The binder covers a largely nonpolar patch of helices and a connecting loop, interrupted by a few acidic side chains, near the C-terminal end of its target. That target is serine/threonine-protein phosphatase 6 regulatory ankyrin repeat subunit A from Geodia barretti.

The target sequence used here is: MQLLVSRGGATNLADNMGRTPLMMAAYFGHTNVIDLLMSRLSLPVEKLDLCHVDQQDNTALHLACLQSHEDCAMAILEKCSDEVIQMANSDQKTPLHISSKTGLVRVVQELVQRGADLNARDCDDNYPALCCAPNLHVAECLDSILQAMLGQKGIAL

The starting design, a 64-residue minibinder, is: MEPDYMTDEDFERIKNSPDRVAEVGKVFGRFSRETAGIYGTRRYNRAFRRVIRRIAEAYEEAAA

Helices 2 and 3 of the binder face the patch. Nothing has been tested at the bench, so all structures and effects on binding are a model's predictions. Each mutant is made from, and compared with, the current lead, meaning the best design so far.

The first mutant carries F28H, replacing a helix 2 phenylalanine that rests against the target's Val138 and Leu142. In terms of predicted binding, F28H is a step backward from the starting design. His28 touches Pro134 and Val138 but loses Leu142, and the binder's Phe48 parts from the target's Cys132. The smaller, more polar ring is probably a poorer match for this hydrophobic spot.

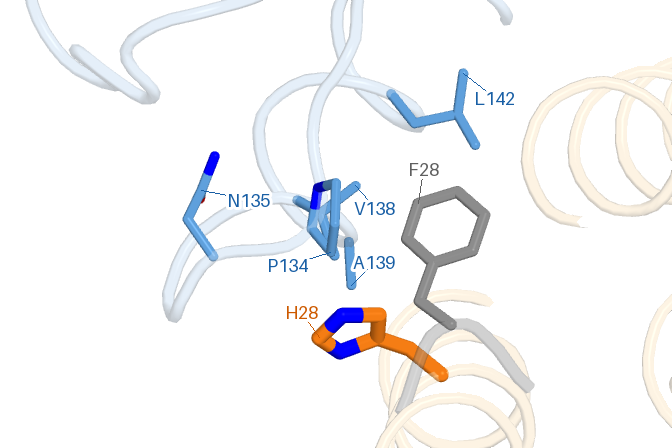
F28H beside the target's Pro134, Val138 and Leu142, with the old side chain in gray, the new one in orange and target residues in blue. Dashes in these pictures mark polar contacts in a single prediction; only those that persist from model to model count as bonds in the text.

S32T adds a methyl group to a helix 2 serine that only grazes the target's Pro134. After S32T, the binder is predicted to hold on about as tightly as the current lead, and serine stays. Thr32 makes the same glancing contact, so the added methyl appears to find little to do.

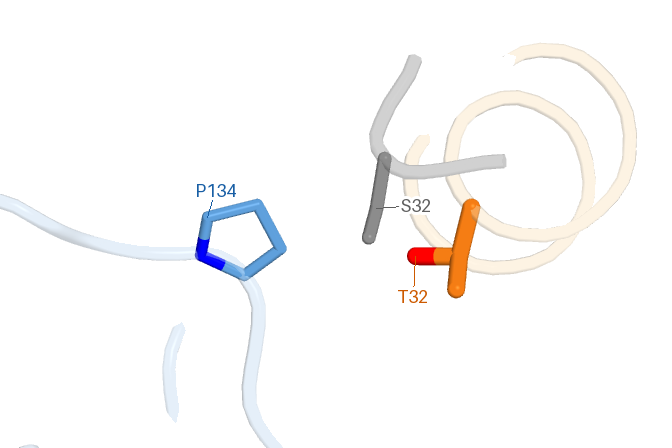
S32T next to the target's Pro134.

E60R reverses the charge of a helix 3 residue lying against the target's Leu150. The mutant is expected to match the current lead in affinity and is not kept. Arg60 still meets Leu150, while the binder's Phe28 and Phe31 pick up the target's Pro134 to no net benefit. Either side chain can presumably offer leucine its hydrocarbon stem, whatever the charge at its tip.

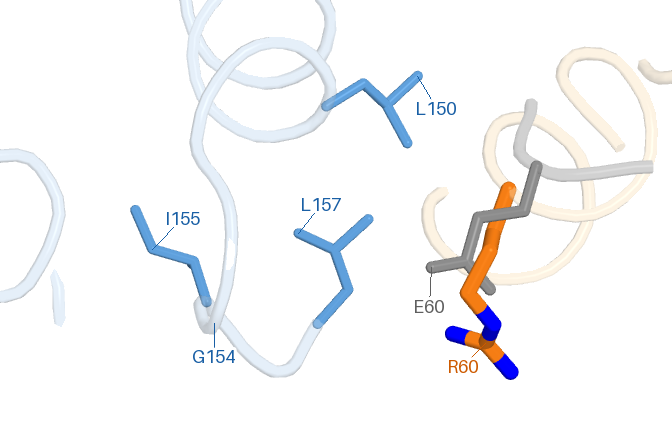
E60R with the target's Leu150, Ile155 and Leu157.

The next mutant combines V21P and F48Q. Val21, in helix 2, contacts the target's Ala139, Glu140 and Asp143, while Phe48, in helix 3, leans on its Cys132. Together the mutations push computed binding downward. Pro21 loses Ala139, and Gln48 trades aromatic packing for a hydrogen bond to the Cys132 backbone. The binder's Phe28 and Phe31 gain the target's Pro134, but the packing lost at either mutated site may matter more.

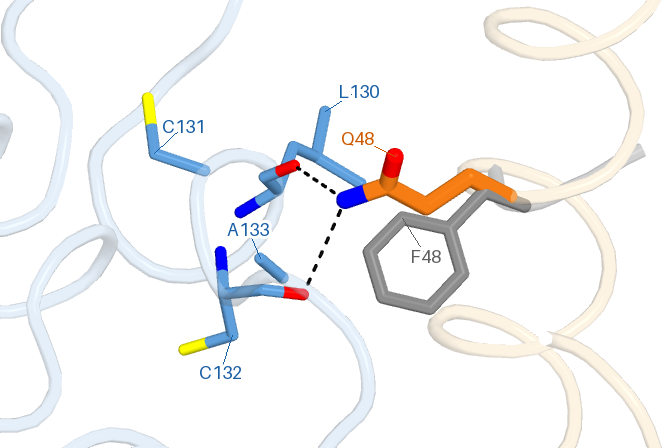
F48Q beside target residues Leu130 through Ala133.

V21P now appears with S32N, changing both the valine over the target's Ala139, Glu140 and Asp143 and the serine near its Pro134. For modelled binding, the pair is neither a gain nor a loss, and the current lead stands. Here Pro21 retains valine's partners, and Asn32 settles against Pro134 and hydrogen bonds to its backbone. Proline thus seems tolerable, which casts suspicion on F48Q in the previous mutant, although a benefit from Asn32 could be masking a cost.

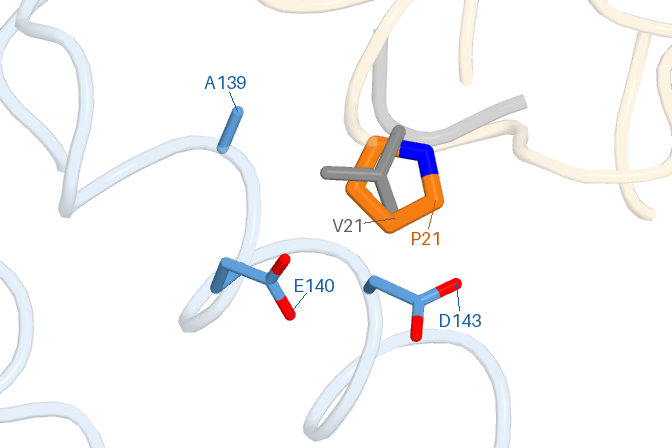
V21P with the target's Ala139, Glu140 and Asp143.

I52L alters a helix 3 isoleucine seated against the target's Leu130 and Leu142. After I52L, the binder is expected to grip the target more loosely than the current lead does. Leu52 touches the same residues, so the contacts do not explain the loss. Because the two side chains differ in branching and hardly at all in size, the site may be sensitive to shape.

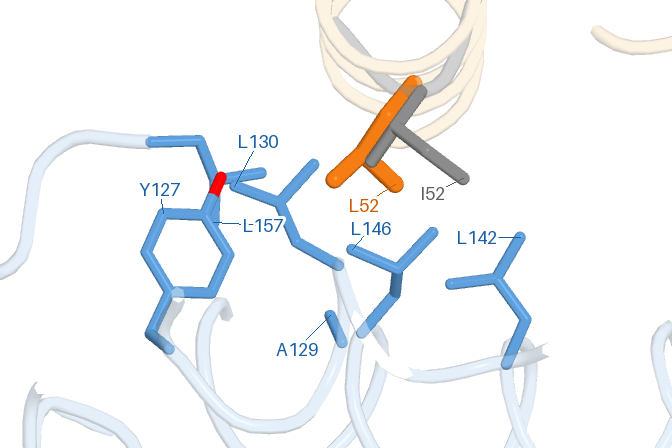
I52L among the target's Ala129, Leu130, Leu142 and Leu146.

V24R puts arginine in place of a helix 2 valine that touches the target's Ala139. The prediction is a large loss in affinity relative to the current lead. The model cannot place this mutant reliably on the target, so its contacts are unknown. A long, charged side chain probably cannot be accommodated where a compact valine meets the target helix.

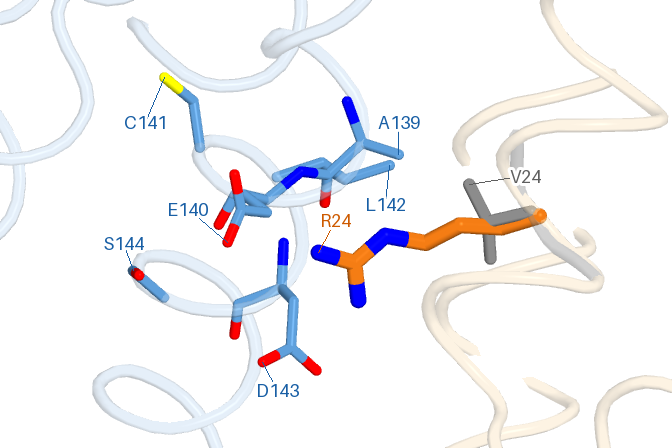
V24R laid onto the earlier design's pose, near the target's Ala139, Glu140, Leu142 and Asp143.

Y59H changes a helix 3 tyrosine that hydrogen bonds to the target's Asp143 and nestles against that residue, Leu146, Gln147 and Leu150. In short, Y59H drives predicted binding sharply downward. No dependable bound structure emerges. Histidine is shorter and more polar, and it plausibly cannot both reach the aspartate and cover the leucines.

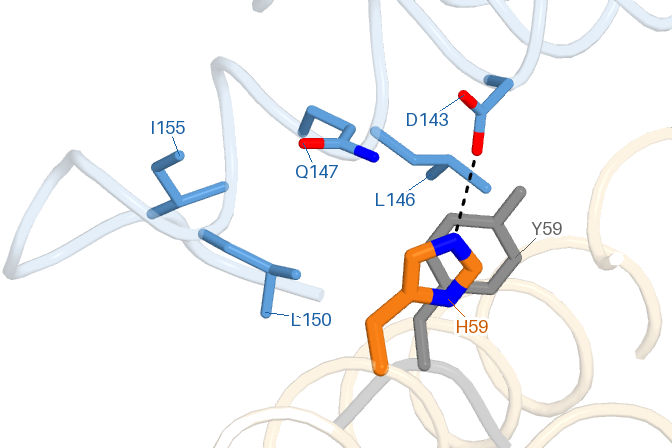
Y59H with the target's Asp143, Leu146, Gln147 and Leu150.

V21L and G25L together enlarge neighboring turns of helix 2. Val21 meets the target's Ala139, Glu140 and Asp143, and Gly25 just brushes Ala139. In terms of computed binding, this is a long step backward from the current lead. The mutant's position on the target is uncertain. The added bulk may hold the helices apart, though neither leucine can be blamed individually.

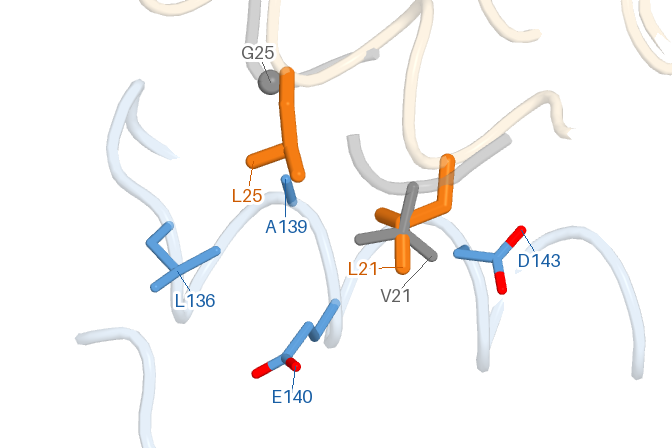
V21L and G25L beside the target's Leu136, Ala139, Glu140 and Asp143.

R49N shortens and neutralizes a helix 3 arginine that lies against the target's Leu130. After R49N, the modelled hold on the target is about as tight as before, and the mutation is left behind. Asn49 keeps the Leu130 contact, while the binder's Phe28 and Ala63 gain the target's Pro134 and Leu150, respectively. Arginine's length and charge appear dispensable here.

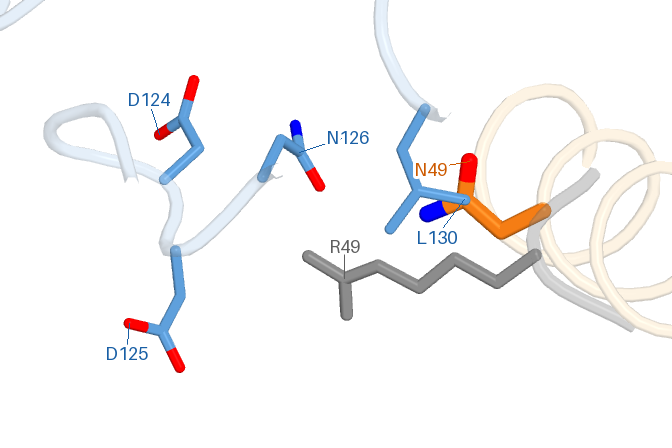
R49N near the target's Asp124, Asp125, Asn126 and Leu130.

I52M replaces the binder's isoleucine against target residues Leu130 and Leu142 with an unbranched, flexible side chain. The mutant is predicted to lose affinity relative to the current lead. Met52 keeps both partners, so again the contacts offer no explanation. Taken with I52L, the result suggests that hydrophobic bulk alone does not reproduce the fit of a beta-branched isoleucine.

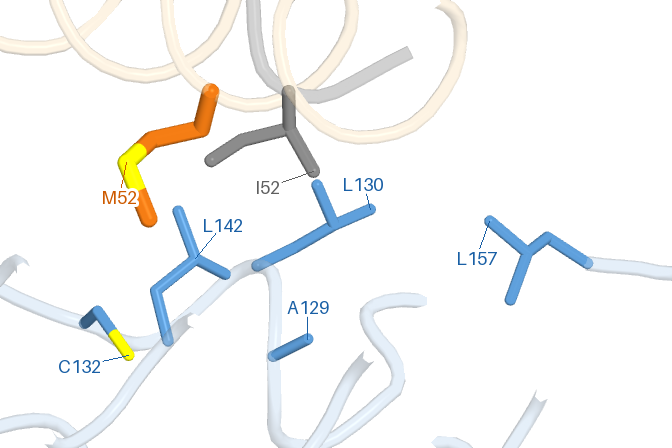
I52M among the target's Ala129, Leu130, Cys132 and Leu142.

I52G removes that same side chain from between the target's Leu130 and Leu142. This sends computed binding steeply downward. No trustworthy complex is available to inspect, but glycine would be expected to leave a cavity in the interface, and its flexibility may also weaken helix 3.

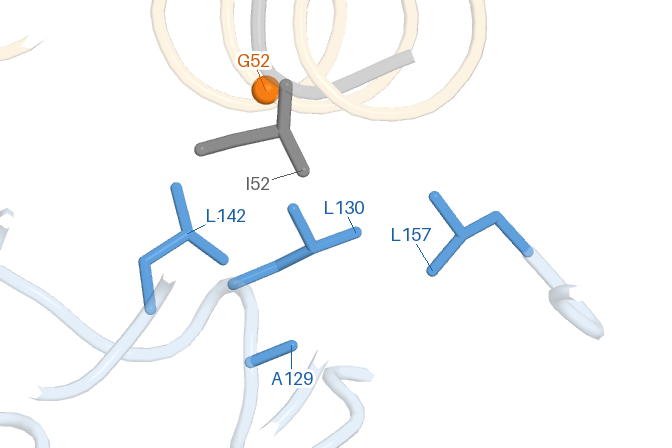
I52G with the target's Ala129, Leu130 and Leu142.

F48L and Y59R replace two aromatic residues of helix 3. Phe48 touches the target's Cys132, while Tyr59 bonds to its Asp143 and covers Leu146, Gln147 and Leu150. For predicted binding, the pair is a major setback from the current lead. The model finds no convincing way to seat it. Given Y59H, losing the tyrosine is a likely cause, even though arginine could in principle pair with aspartate, but F48L may contribute too.

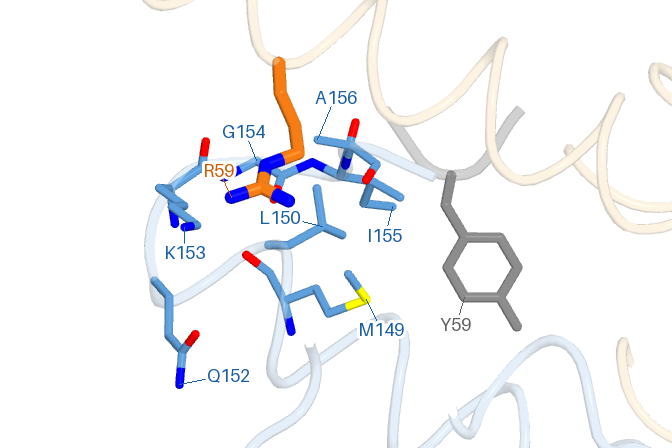
Y59R laid onto the earlier design's pose, near the target's Met149, Leu150, Lys153 and Ile155.

R43E and F48R also fall in helix 3. Arg43 has no lasting contact with the target, whereas Phe48 rests on its Cys132. With these mutations the binder is predicted to hold on more tightly, and the mutant becomes the current lead. Arg48 hydrogen bonds to the backbone of the target's Leu130 and lies against Pro134. The binder's Phe28 and Phe31 also gain Pro134, and its Arg53 gains Leu130. Arginine may suit this spot because its long stem can pack while its tip reaches backbone carbonyls. Glu43 still makes no steady contact, but it could act through charge or helix stability, so the credit remains shared.

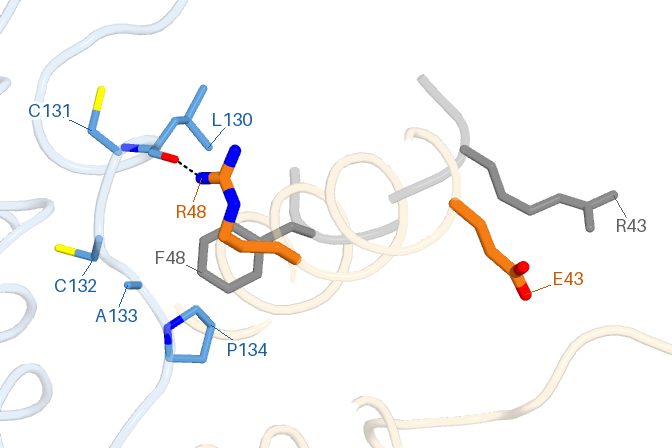
F48R and R43E, with target residues Leu130 through Pro134.

R49K changes a binder arginine that, in the new lead, only skims the target's Asn126 and Leu130. The mutant shows a large computed gain in affinity and takes over as the current lead. Lys49 sits more fully against Leu130, and the neighboring Arg48 adds a hydrogen bond to the backbone of the target's Cys132, although the binder's Phe28 loses a contact with the target's Ala139. Asparagine also touched Leu130, without benefit, when position 48 was phenylalanine. The gain may therefore lie in how lysine lets Arg48 settle against the loop.

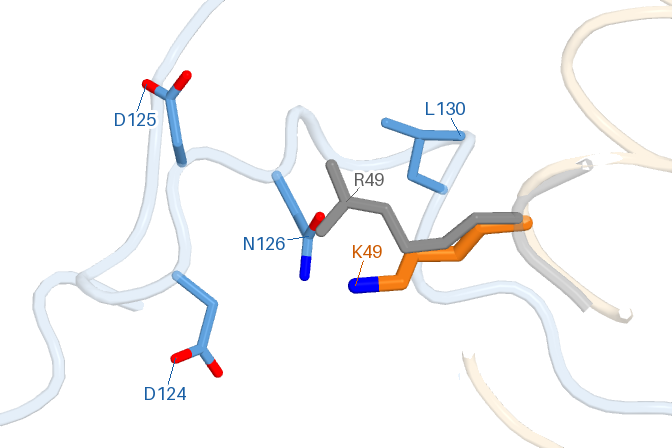
R49K near the target's Asp124, Asp125, Asn126 and Leu130.

S32D introduces a negative charge at the helix 2 serine that lightly touches the target's Pro134. The mutation pushes predicted binding upward and is carried forward. Asp32 makes fuller contact with Pro134, and the binder's Arg48 shifts its packing from that proline to Ala133. Threonine brought no gain here, nor did asparagine alongside V21P despite reaching Pro134. The charge may be what helps, perhaps by steadying the arginine-rich binder surface, though those earlier mutants had a different background.

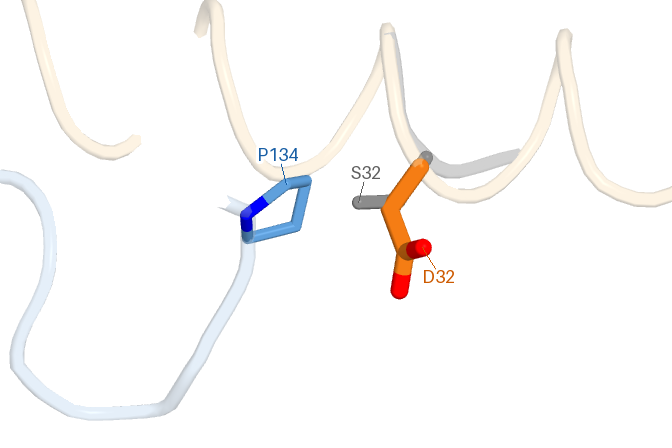
S32D next to the target's Pro134.

A56K and E60Q come together in helix 3, where Ala56 contacts the target's Leu146 and Glu60 now scarcely reaches its Leu150 and Leu157. In terms of expected binding, they are a step back from the current lead. Lys56 still touches Leu146 and Gln60 meets Leu150, but the binder's Arg48 loses the target's Ala133. Since position 60 tolerated arginine earlier, a bulky, charged lysine beside Leu146 is the likelier cause, though it is not tested alone.

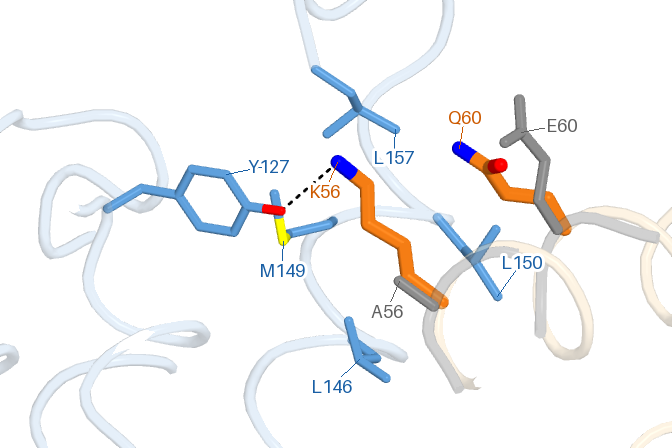
A56K and E60Q with the target's Leu146, Leu150 and Leu157.

A63L enlarges an alanine near the end of helix 3 that rests on the target's Leu150. After A63L, the binder is predicted to hold on about as tightly as the current lead, so alanine stays. Leu63 only grazes Leu150, and the binder's Tyr59 loses its contact with that residue. Extra hydrophobic bulk at this edge apparently adds no useful packing.

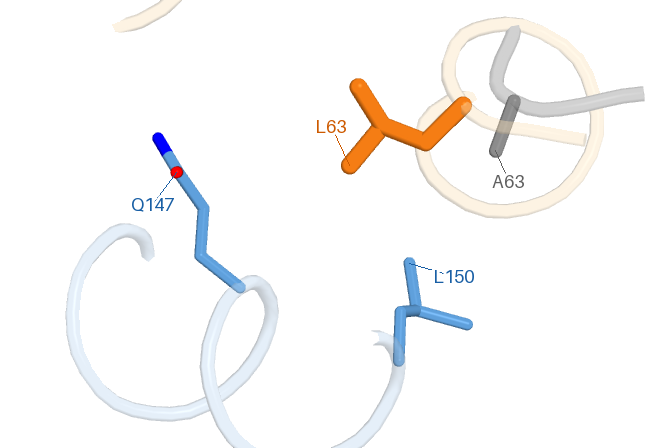
A63L beside the target's Gln147 and Leu150.

The best design overall carries S32D, R43E, F48R and R49K. It is predicted to bind far better than the starting design, and its interface is modelled with confidence.

Its sequence is: MEPDYMTDEDFERIKNSPDRVAEVGKVFGRFDRETAGIYGTREYNRARKRVIRRIAEAYEEAAA

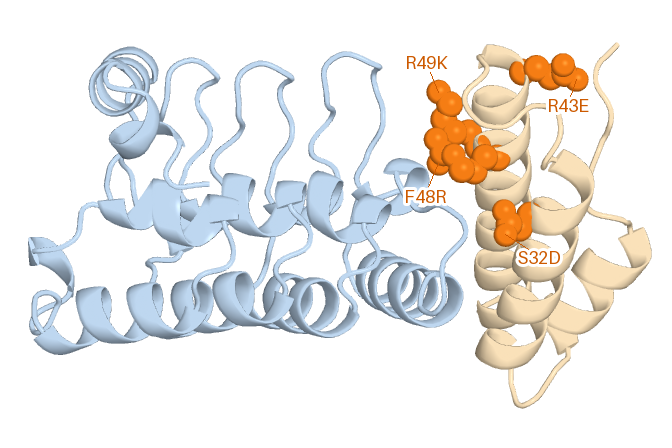
The final complex, with the target in pale blue, the binder in pale orange and the side chains changed by S32D, R43E, F48R and R49K as orange spheres.

Against this target, the predictions favor a closely fitted hydrophobic center. Binder position 52 prefers isoleucine to leucine, methionine or glycine, and in the final design it contacts the target's Ala129, Leu130, Cys132 and Leu142. Position 28 prefers phenylalanine to histidine over the target's Pro134, Val138 and Leu142. Position 59 favors tyrosine, which hydrogen bonds to the target's Asp143 while covering Leu146, Gln147 and Leu150. The binder's nonpolar Val21, Val24, Ile55 and Ala56 fill out this surface.

Around the target's loop, the predictions favor a mix of polar and packing contacts. The binder's Arg48, introduced together with Glu43, bonds to the backbone of the target's Leu130 and Cys132. Its Lys49 and Arg53 lie against the target's Leu130, and its Phe31 and Asp32 against Pro134. The changes tried at binder positions 60 and 63 offer no predicted gain. The models argue most strongly against emptying position 52, replacing Tyr59, or crowding the target's Ala139 with arginine at binder position 24 or paired leucines at 21 and 25, and more tentatively against lysine at position 56.